Scientist: An arginine on a target helix sits between two loops of our nanobody. The target is a Micrococcales acetyltransferase of the isoleucine patch superfamily.

Target sequence: MELDDLLAALNAGETIPAGSSLHKAMHNASQAALRITGDLNSGYHDPAQVRELLSRLIGKPVDETVALFPPFSADFGRNITLEKRVFINSGCRFQDQGGISIGDGCLIGHNAVLATLNHDLAPGRS

Starting nanobody, numbered sequentially along the chain: QVQLQESGGGLVQAGGSLRLSCAASGSISSTAIMGWYRQAPGKQREFVAISVNGDSLYAGSVKGRFTISRDNAKNTVYLQMNSLEPEDTAVYYCNVDNGGIDYWGQGTQVTVSA

Predicted structure:
């Protein structure tokens, strides 16, 4: 499970060596994030489509109460957790390699940049 | 390397039911995202349903009528389609996201006659 091992290493604050299998897994996840956010940011998507794309990006279910206005980007995607009743306004960019958790009822305004290396708990915007 | 084979499409009268199957060859994680998309003539491919982490998400137009399920032992995802309407006519595609790598099936035709 290269992705699970990668997440464990990232959450532990470990450096990912160039050329390692974990580095390949990180590259693959970053490429998937680019493809998914590319789709999300092109044309119009209704709310259910937005949640489907977010769910594919983060690899986790996205609650029906979550809303996001594109455009949105994420460097990795798989270390994002979204609770219920979260709203993310347009133009947000997450660097989530170190982990980003957005708590219940959190409202994130336009053009927020959240960047973690490790152990960031919540974005602090709510 | 993962290859996908859809089956179960066909012609059905409005109000009828079909069950689509998609069998995956190769190694697939139990945490892989599996789903169904569809494309009607002259329209863009659209989301129908995905199975993610033991949960399911549905497009609004099919919620309550369609049910996605999966059998991890068989590497197979199913789409039970009930109360079919002519607007459901499309080519249905199976999709698997296995560890960030995307795989697509060839598609199976579903035609719903009035």
């Amino acid at each position: 499970m290269e992705l699970d091992d990668l997440l464990a290493a990232l959450n532990a604050g470990e450096t990912i060596p160039a050329g390692s299998s974990l580095h390949k897994a990180m590259h693959n996840a970053s490429q998937a994030a680019l493809r998914i956010t590319g789709d999300l940011n092109s044309g119009y998507h209704d709310p259910a489509q937005v949640r489907e794309l977010l769910s594919r990006l983060i690899g986790k279910p996205v609650d029906e109460t979550v809303a996001l206005f594109p455009p949105f980007s994420a460097d990795f995607g798989r270390n994002i957790t979204l609770e219920k009743r979260v709203f993310i306004n347009s133009g947000c960019r997450f660097q989530d390699q170190g982990g980003i958790s957005i708590g219940d009822g959190c409202l994130i305004g336009h053009n927020a940049v959240l960047a973690t290396l490790n152990h960031d708990l919540a974005p602090g915007r709510s | 390397q993962v290859q996908l084979q859809e089956s179960g499409g066909g012609l059905v009268q409005a109000g009828g039911s079909l069950r689509l199957s998609c069998a995956a060859s190769g190694s697939i994680s139990s945490t892989a995202i599996m789903g169904w998309y569809r494309q009607a003539p002259g329209k863009q491919r659209e989301f129908v349903a995905i199975s993610v982490n033991g949960d399911s998400l549905y497009a609004g137009s099919v919620k309550g009528r369609f049910t996605i399920s999966r059998d991890n032992a068989k590497n197979t995802v199913y789409l039970q389609m009930n109360s079919l309407e002519p607007e459901d006519t499309a080519v249905y595609y199976c999709n698997v996201d296995n560890g960030g790598i995307d795989y697509w099936g060839q598609g199976t035709q579903v035609t719903v006659s009035a």

Colleague: That is target R56, which meets binder I33 in CDR1 and forms a salt bridge with binder D102 in CDR3. Nearby, binder Y37, F47 and I50 gather around target E52. All structures and outcomes here are computed, not measured.

Scientist: The starting design is our baseline. Compare it with N95S+D97L: which is predicted to bind more tightly?

Colleague: The baseline, by far. In CDR3, N95 grazes target R56 and D97 pairs with target R78. The candidate gives up that acid and has no reliable pose, so neither substitution can be singled out.

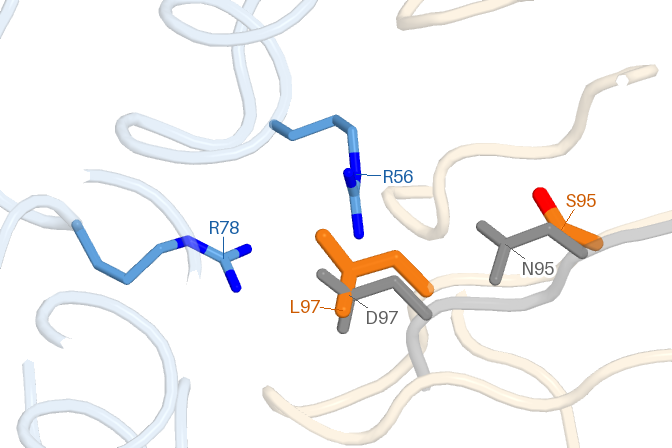
N95S+D97L beside target R56 and R78, with old side chains gray, new ones orange and target residues blue. Only one of the repeated predictions is pictured each time, with dashes for its possible hydrogen bonds; the discussion ignores those that don't recur across predictions.

Scientist: Does I50R improve predicted affinity?

Colleague: No, it is much poorer. I50 in CDR2 rests against target E52. Arginine might seem suited to that acid, but no convincing complex emerges, perhaps because the space needs a compact, nonpolar side chain.

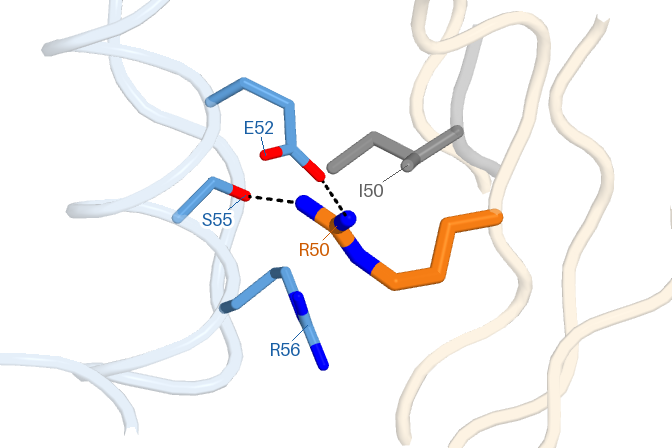
I50R with target E52, S55 and R56.

Scientist: Suppose I claim Y58D is a better binder than the baseline. Do you agree?

Colleague: I disagree; it is predicted to bind far worse. Both tyrosine and aspartate at this CDR2 position only brush target A48, so the contacts don't explain the loss.

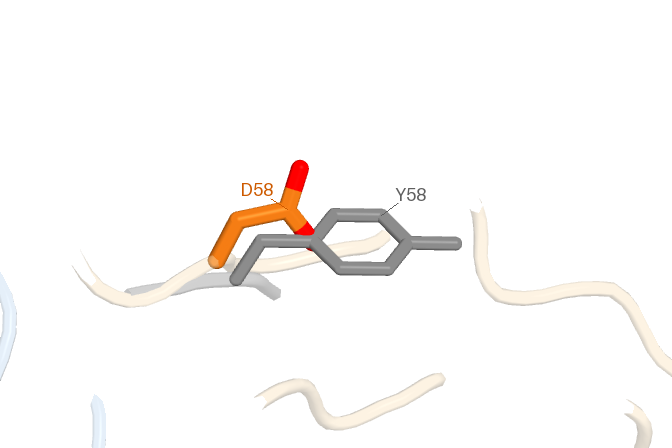
Y58D, with no target residue close enough to draw.

Scientist: Which is expected to bind more tightly, I28V+G100L or the baseline?

Colleague: The candidate, which becomes the baseline. Binder position 28 in CDR1 has no lasting target contact either way. In CDR3, G100L trades a backbone hydrogen bond to target R35 for packing against target N28 and A29. Binder D97 also gains a salt bridge to target R56, while binder F47 leaves target Q49. Covering the helix with leucine plausibly helps, though this pair alone cannot establish that.

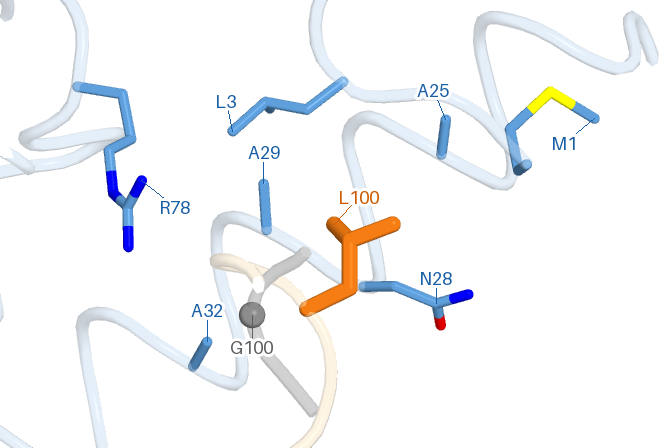
G100L with target L3, N28, A29 and A32.

Scientist: Does G99A+L100I give better modelled affinity?

Colleague: No, far poorer. In CDR3, G99 only skims the surface, whereas alanine presses against target R78. Isoleucine keeps target N28 and restores the backbone bond to target R35, but loses target A29. Either the added methyl or the earlier branching could disturb the loop's fit.

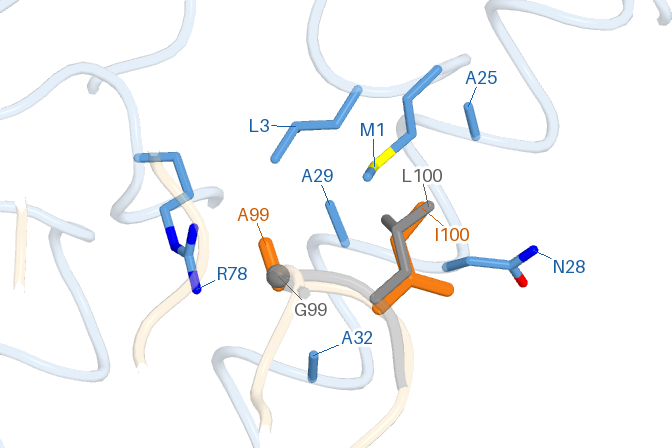
G99A+L100I with target N28, A29 and R78.

Scientist: I50K+L100V binds better than the baseline: agree or disagree?

Colleague: Disagree; predicted binding is much worse. Binder I50 normally meets target E52, and L100 meets target N28 and A29, but this candidate cannot be placed reliably. Lysine echoes the trouble with I50R, although the shorter valine may contribute.

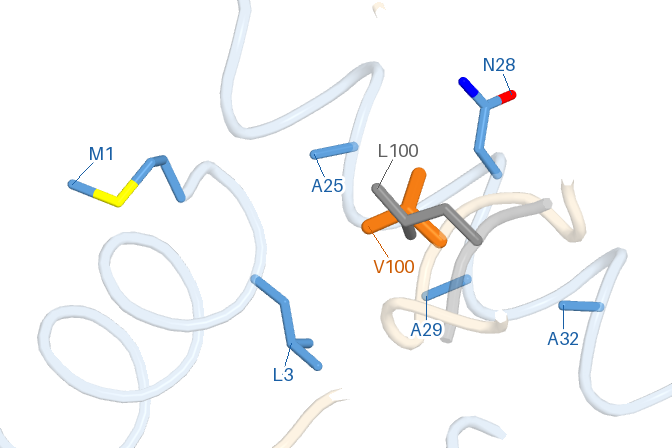
L100V with target L3, N28 and A29.

Scientist: Between N53R and the baseline, which has tighter predicted binding?

Colleague: N53R, and it carries forward. Asparagine in CDR2 lies against target P61. Arginine keeps that contact, adds target K60 and hydrogen-bonds to the backbone of target G59, so its reach seems to suit this loop. Binder F47 also regains target Q49.

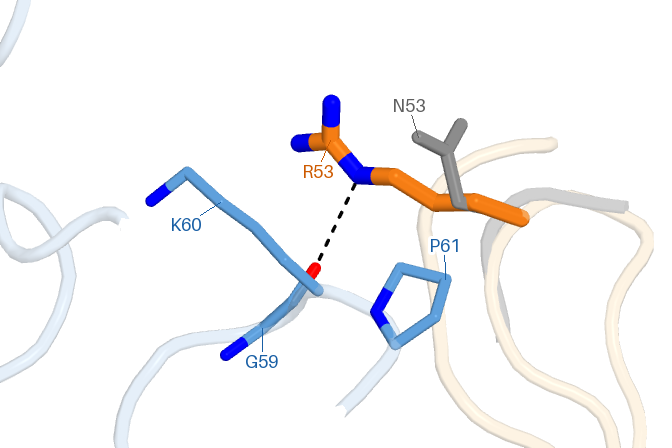
N53R with target G59, K60 and P61.

Scientist: Does V52M+L100V raise the computed affinity?

Colleague: No, it falls sharply. V52 in CDR2 fits against target K60 and P61, while L100 covers target N28 and A29. The candidate has no dependable pose. Methionine may be too long, valine too short, or both.

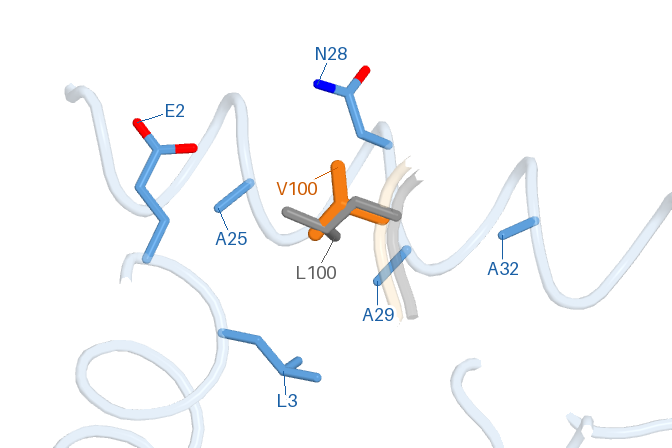
L100V with target L3, A25, N28 and A29.

Scientist: Would you agree that N95W makes a better binder?

Colleague: No, it is predicted to bind worse. Tryptophan turns a glancing contact with target R56 into real packing, but binder D97 and D102 lose their salt bridges to that arginine. The ring apparently costs more than it supplies.

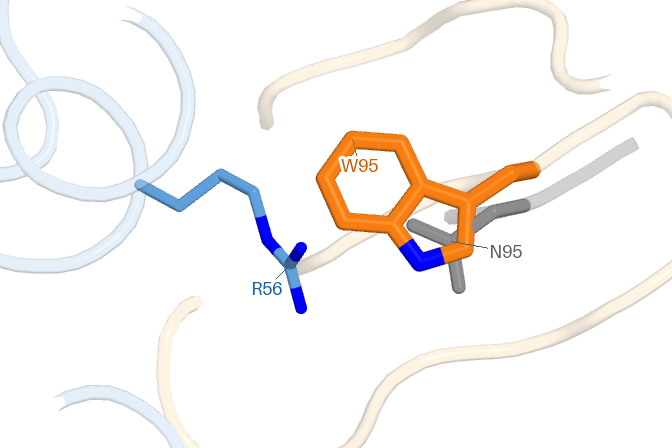
N95W beside target R56.

Scientist: Compare D55K+D97L with the baseline. Which is modelled to bind more tightly?

Colleague: The candidate, so both substitutions stay. Binder position 55 in CDR2 keeps touching target P61 despite the charge reversal. L97 gives up salt bridges to target R56 and R78 and lies against R56, while binder G99 gains a backbone hydrogen bond to R78. Arginine's hydrocarbon stem can suit a nonpolar neighbour, but neither substitution earns separate credit.

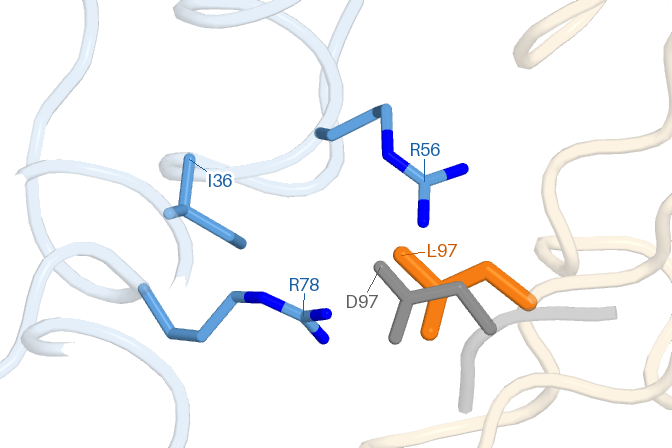
D97L with target I36, R56 and R78.

Scientist: Does L97F improve expected affinity further?

Colleague: No, it is about equal, and leucine stays. Phenylalanine keeps target R56 and reaches target I36, but the baseline's hydrogen bonds from binder N95 to target R56 and binder G99 to target R78 disappear. Gain and loss may cancel.

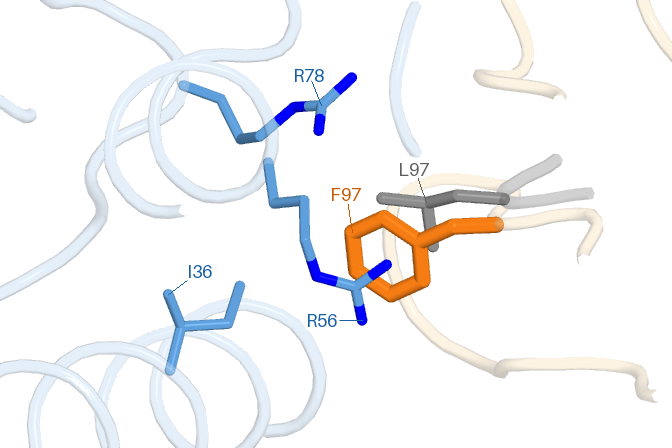
L97F with target I36, R56 and R78.

Scientist: Say I claim K55A+D102K beats the baseline.

Colleague: I disagree; it is predicted to bind far worse. Binder K55 touches target P61 and D102 pairs with target R56, whereas the candidate finds no trustworthy pose. A positive charge facing R56 is a likely problem, though K55A could matter too.

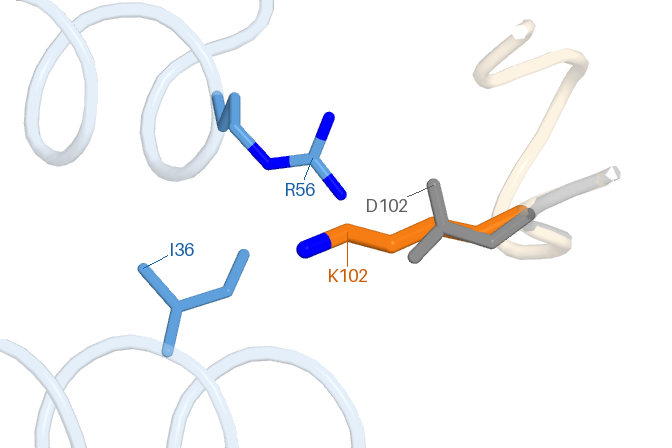
D102K laid onto the earlier design's pose, with target I36 and R56.

Scientist: Which is predicted to hold more tightly, D102E or the baseline?

Colleague: Neither; they look equivalent, so aspartate remains. Glutamate preserves the salt bridge to target R56, suggesting that charge matters more here than exact length.

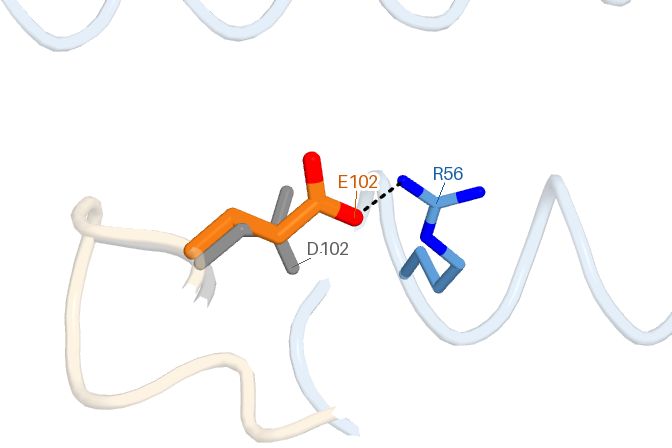
D102E beside target R56.

Scientist: Does R53Y+L57W give better predicted affinity?

Colleague: No, much poorer. Tyrosine keeps target P61 but loses the bond to target G59. Also in CDR2, L57W leaves target R51 for target P61 and V62, hydrogen-bonding to the V62 backbone. Binder L100 picks up target R78. These additions apparently fail to replace what arginine, leucine or both provide.

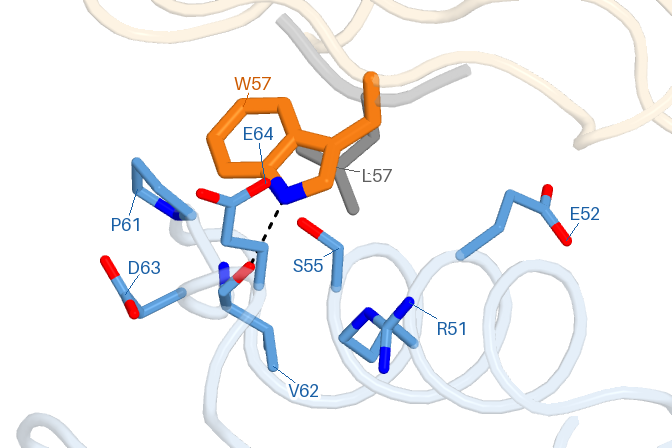
L57W with target R51, P61 and V62.

Scientist: G99N is a better binder than the baseline: agree or disagree?

Colleague: Disagree; it is predicted to be about equal, and glycine stays. Asparagine loses the backbone bond to target R78 and only grazes target M1. Binder R53 gains contact with target K60, and binder L100 exchanges target N28 for R78, which may compensate.

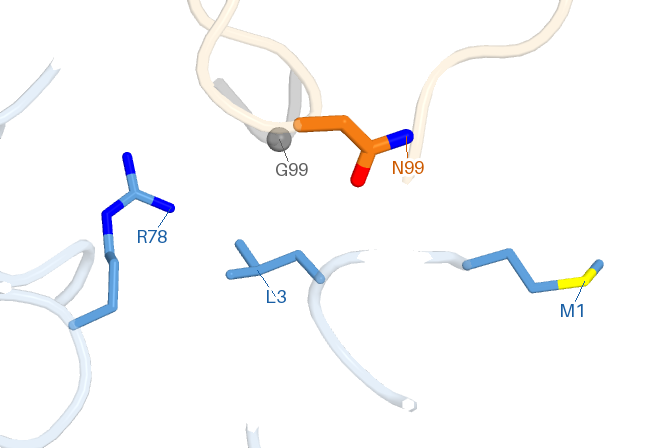
G99N with target M1, L3 and R78.

Scientist: Set L57Y+L97I against the baseline. Which has stronger computed binding?

Colleague: The baseline, by a wide margin. Like tryptophan, tyrosine abandons target R51 to touch target V62 and bond to its backbone. Isoleucine still meets target R56, but binder I33 loses its packing there and N95 its hydrogen bond. Either substitution could be responsible.

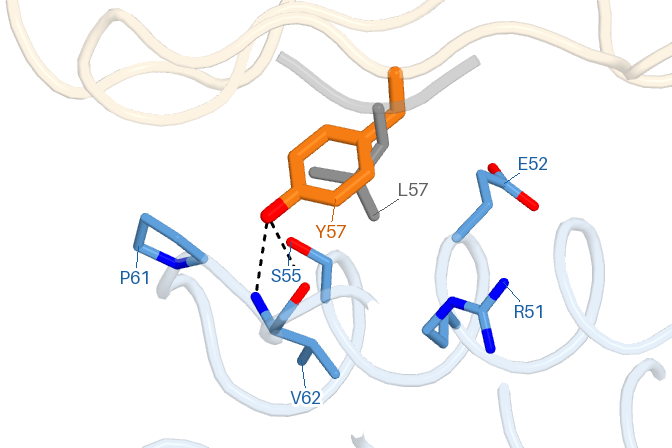
L57Y with target R51, P61 and V62.

Scientist: Does the reversion L100G improve modelled affinity?

Colleague: No, it is poorer. Leucine now covers target L3, N28 and A29, while glycine merely skims target N28, A32 and R35. Binder G99 also loses its bond to target R78. This isolates the position and supports a contribution from leucine itself.

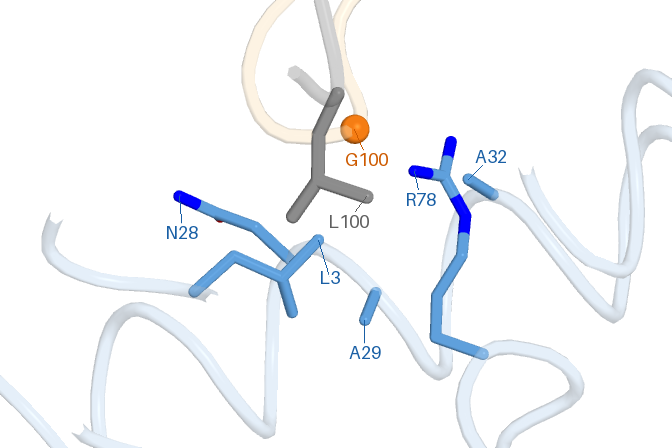
L100G with target L3, N28, A29 and A32.

Scientist: Would you agree that N95Y+D102K binds better than the baseline?

Colleague: No, predicted binding is far worse. Binder N95 hydrogen-bonds to target R56 and D102 pairs with its charge. With a bulky ring and a positive side chain in their places, no credible pose emerges. That fits the earlier candidates at these positions without separating the two effects.

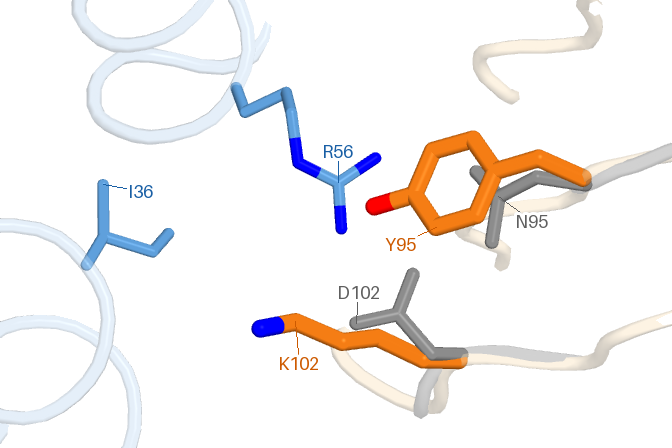
N95Y+D102K laid onto the earlier design's pose, with target I36 and R56.

Scientist: Which design is best overall?

Colleague: The one carrying I28V+N53R+D55K+D97L+G100L. It is predicted to bind far better than the start, with a confidently modelled interface.

Its sequence: QVQLQESGGGLVQAGGSLRLSCAASGSVSSTAIMGWYRQAPGKQREFVAISVRGKSLYAGSVKGRFTISRDNAKNTVYLQMNSLEPEDTAVYYCNVLNGLIDYWGQGTQVTVSA

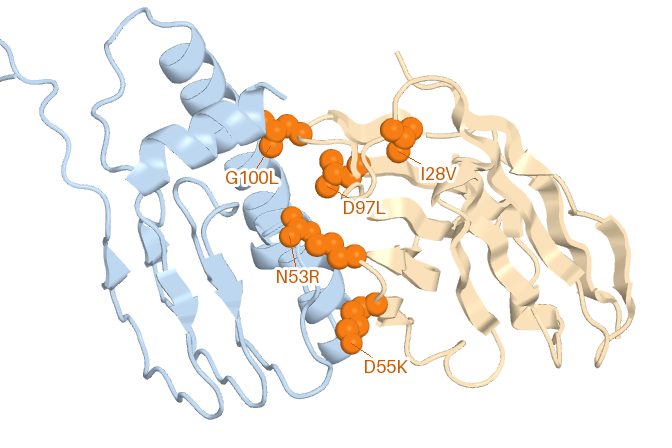
The whole final complex, with the target pale blue, the binder pale orange and side chains that differ from the start as orange spheres.

Scientist: So what does this target want from a binder?

Colleague: The predictions favor mixed chemistry around target R56: nonpolar packing from binder I33 and L97, hydrogen bonds from Y37 and N95, and either acid at 102. Phenylalanine is tolerated at binder position 97, as is asparagine at 99. Binder Y37, F47 and a nonpolar I50 hold target E52, and binder K63 pairs with target E64, though no candidate probes those framework residues.

The best-supported gains are binder R53, long enough to reach the backbone of target G59, and binder L100, covering target L3, N28 and A29. Binder V52 and K55 sit against target P61, and L57 against target R51.

The predictions disfavor arginine at binder position 50, aspartate at 58, tryptophan at 95 and glycine at 100. Lysine at 50 or 102, aromatic rings at 57, and valine or isoleucine at 100 also look risky, though they appear only in paired substitutions. Extra packing seems to offer little when it displaces the polar contacts around target R56.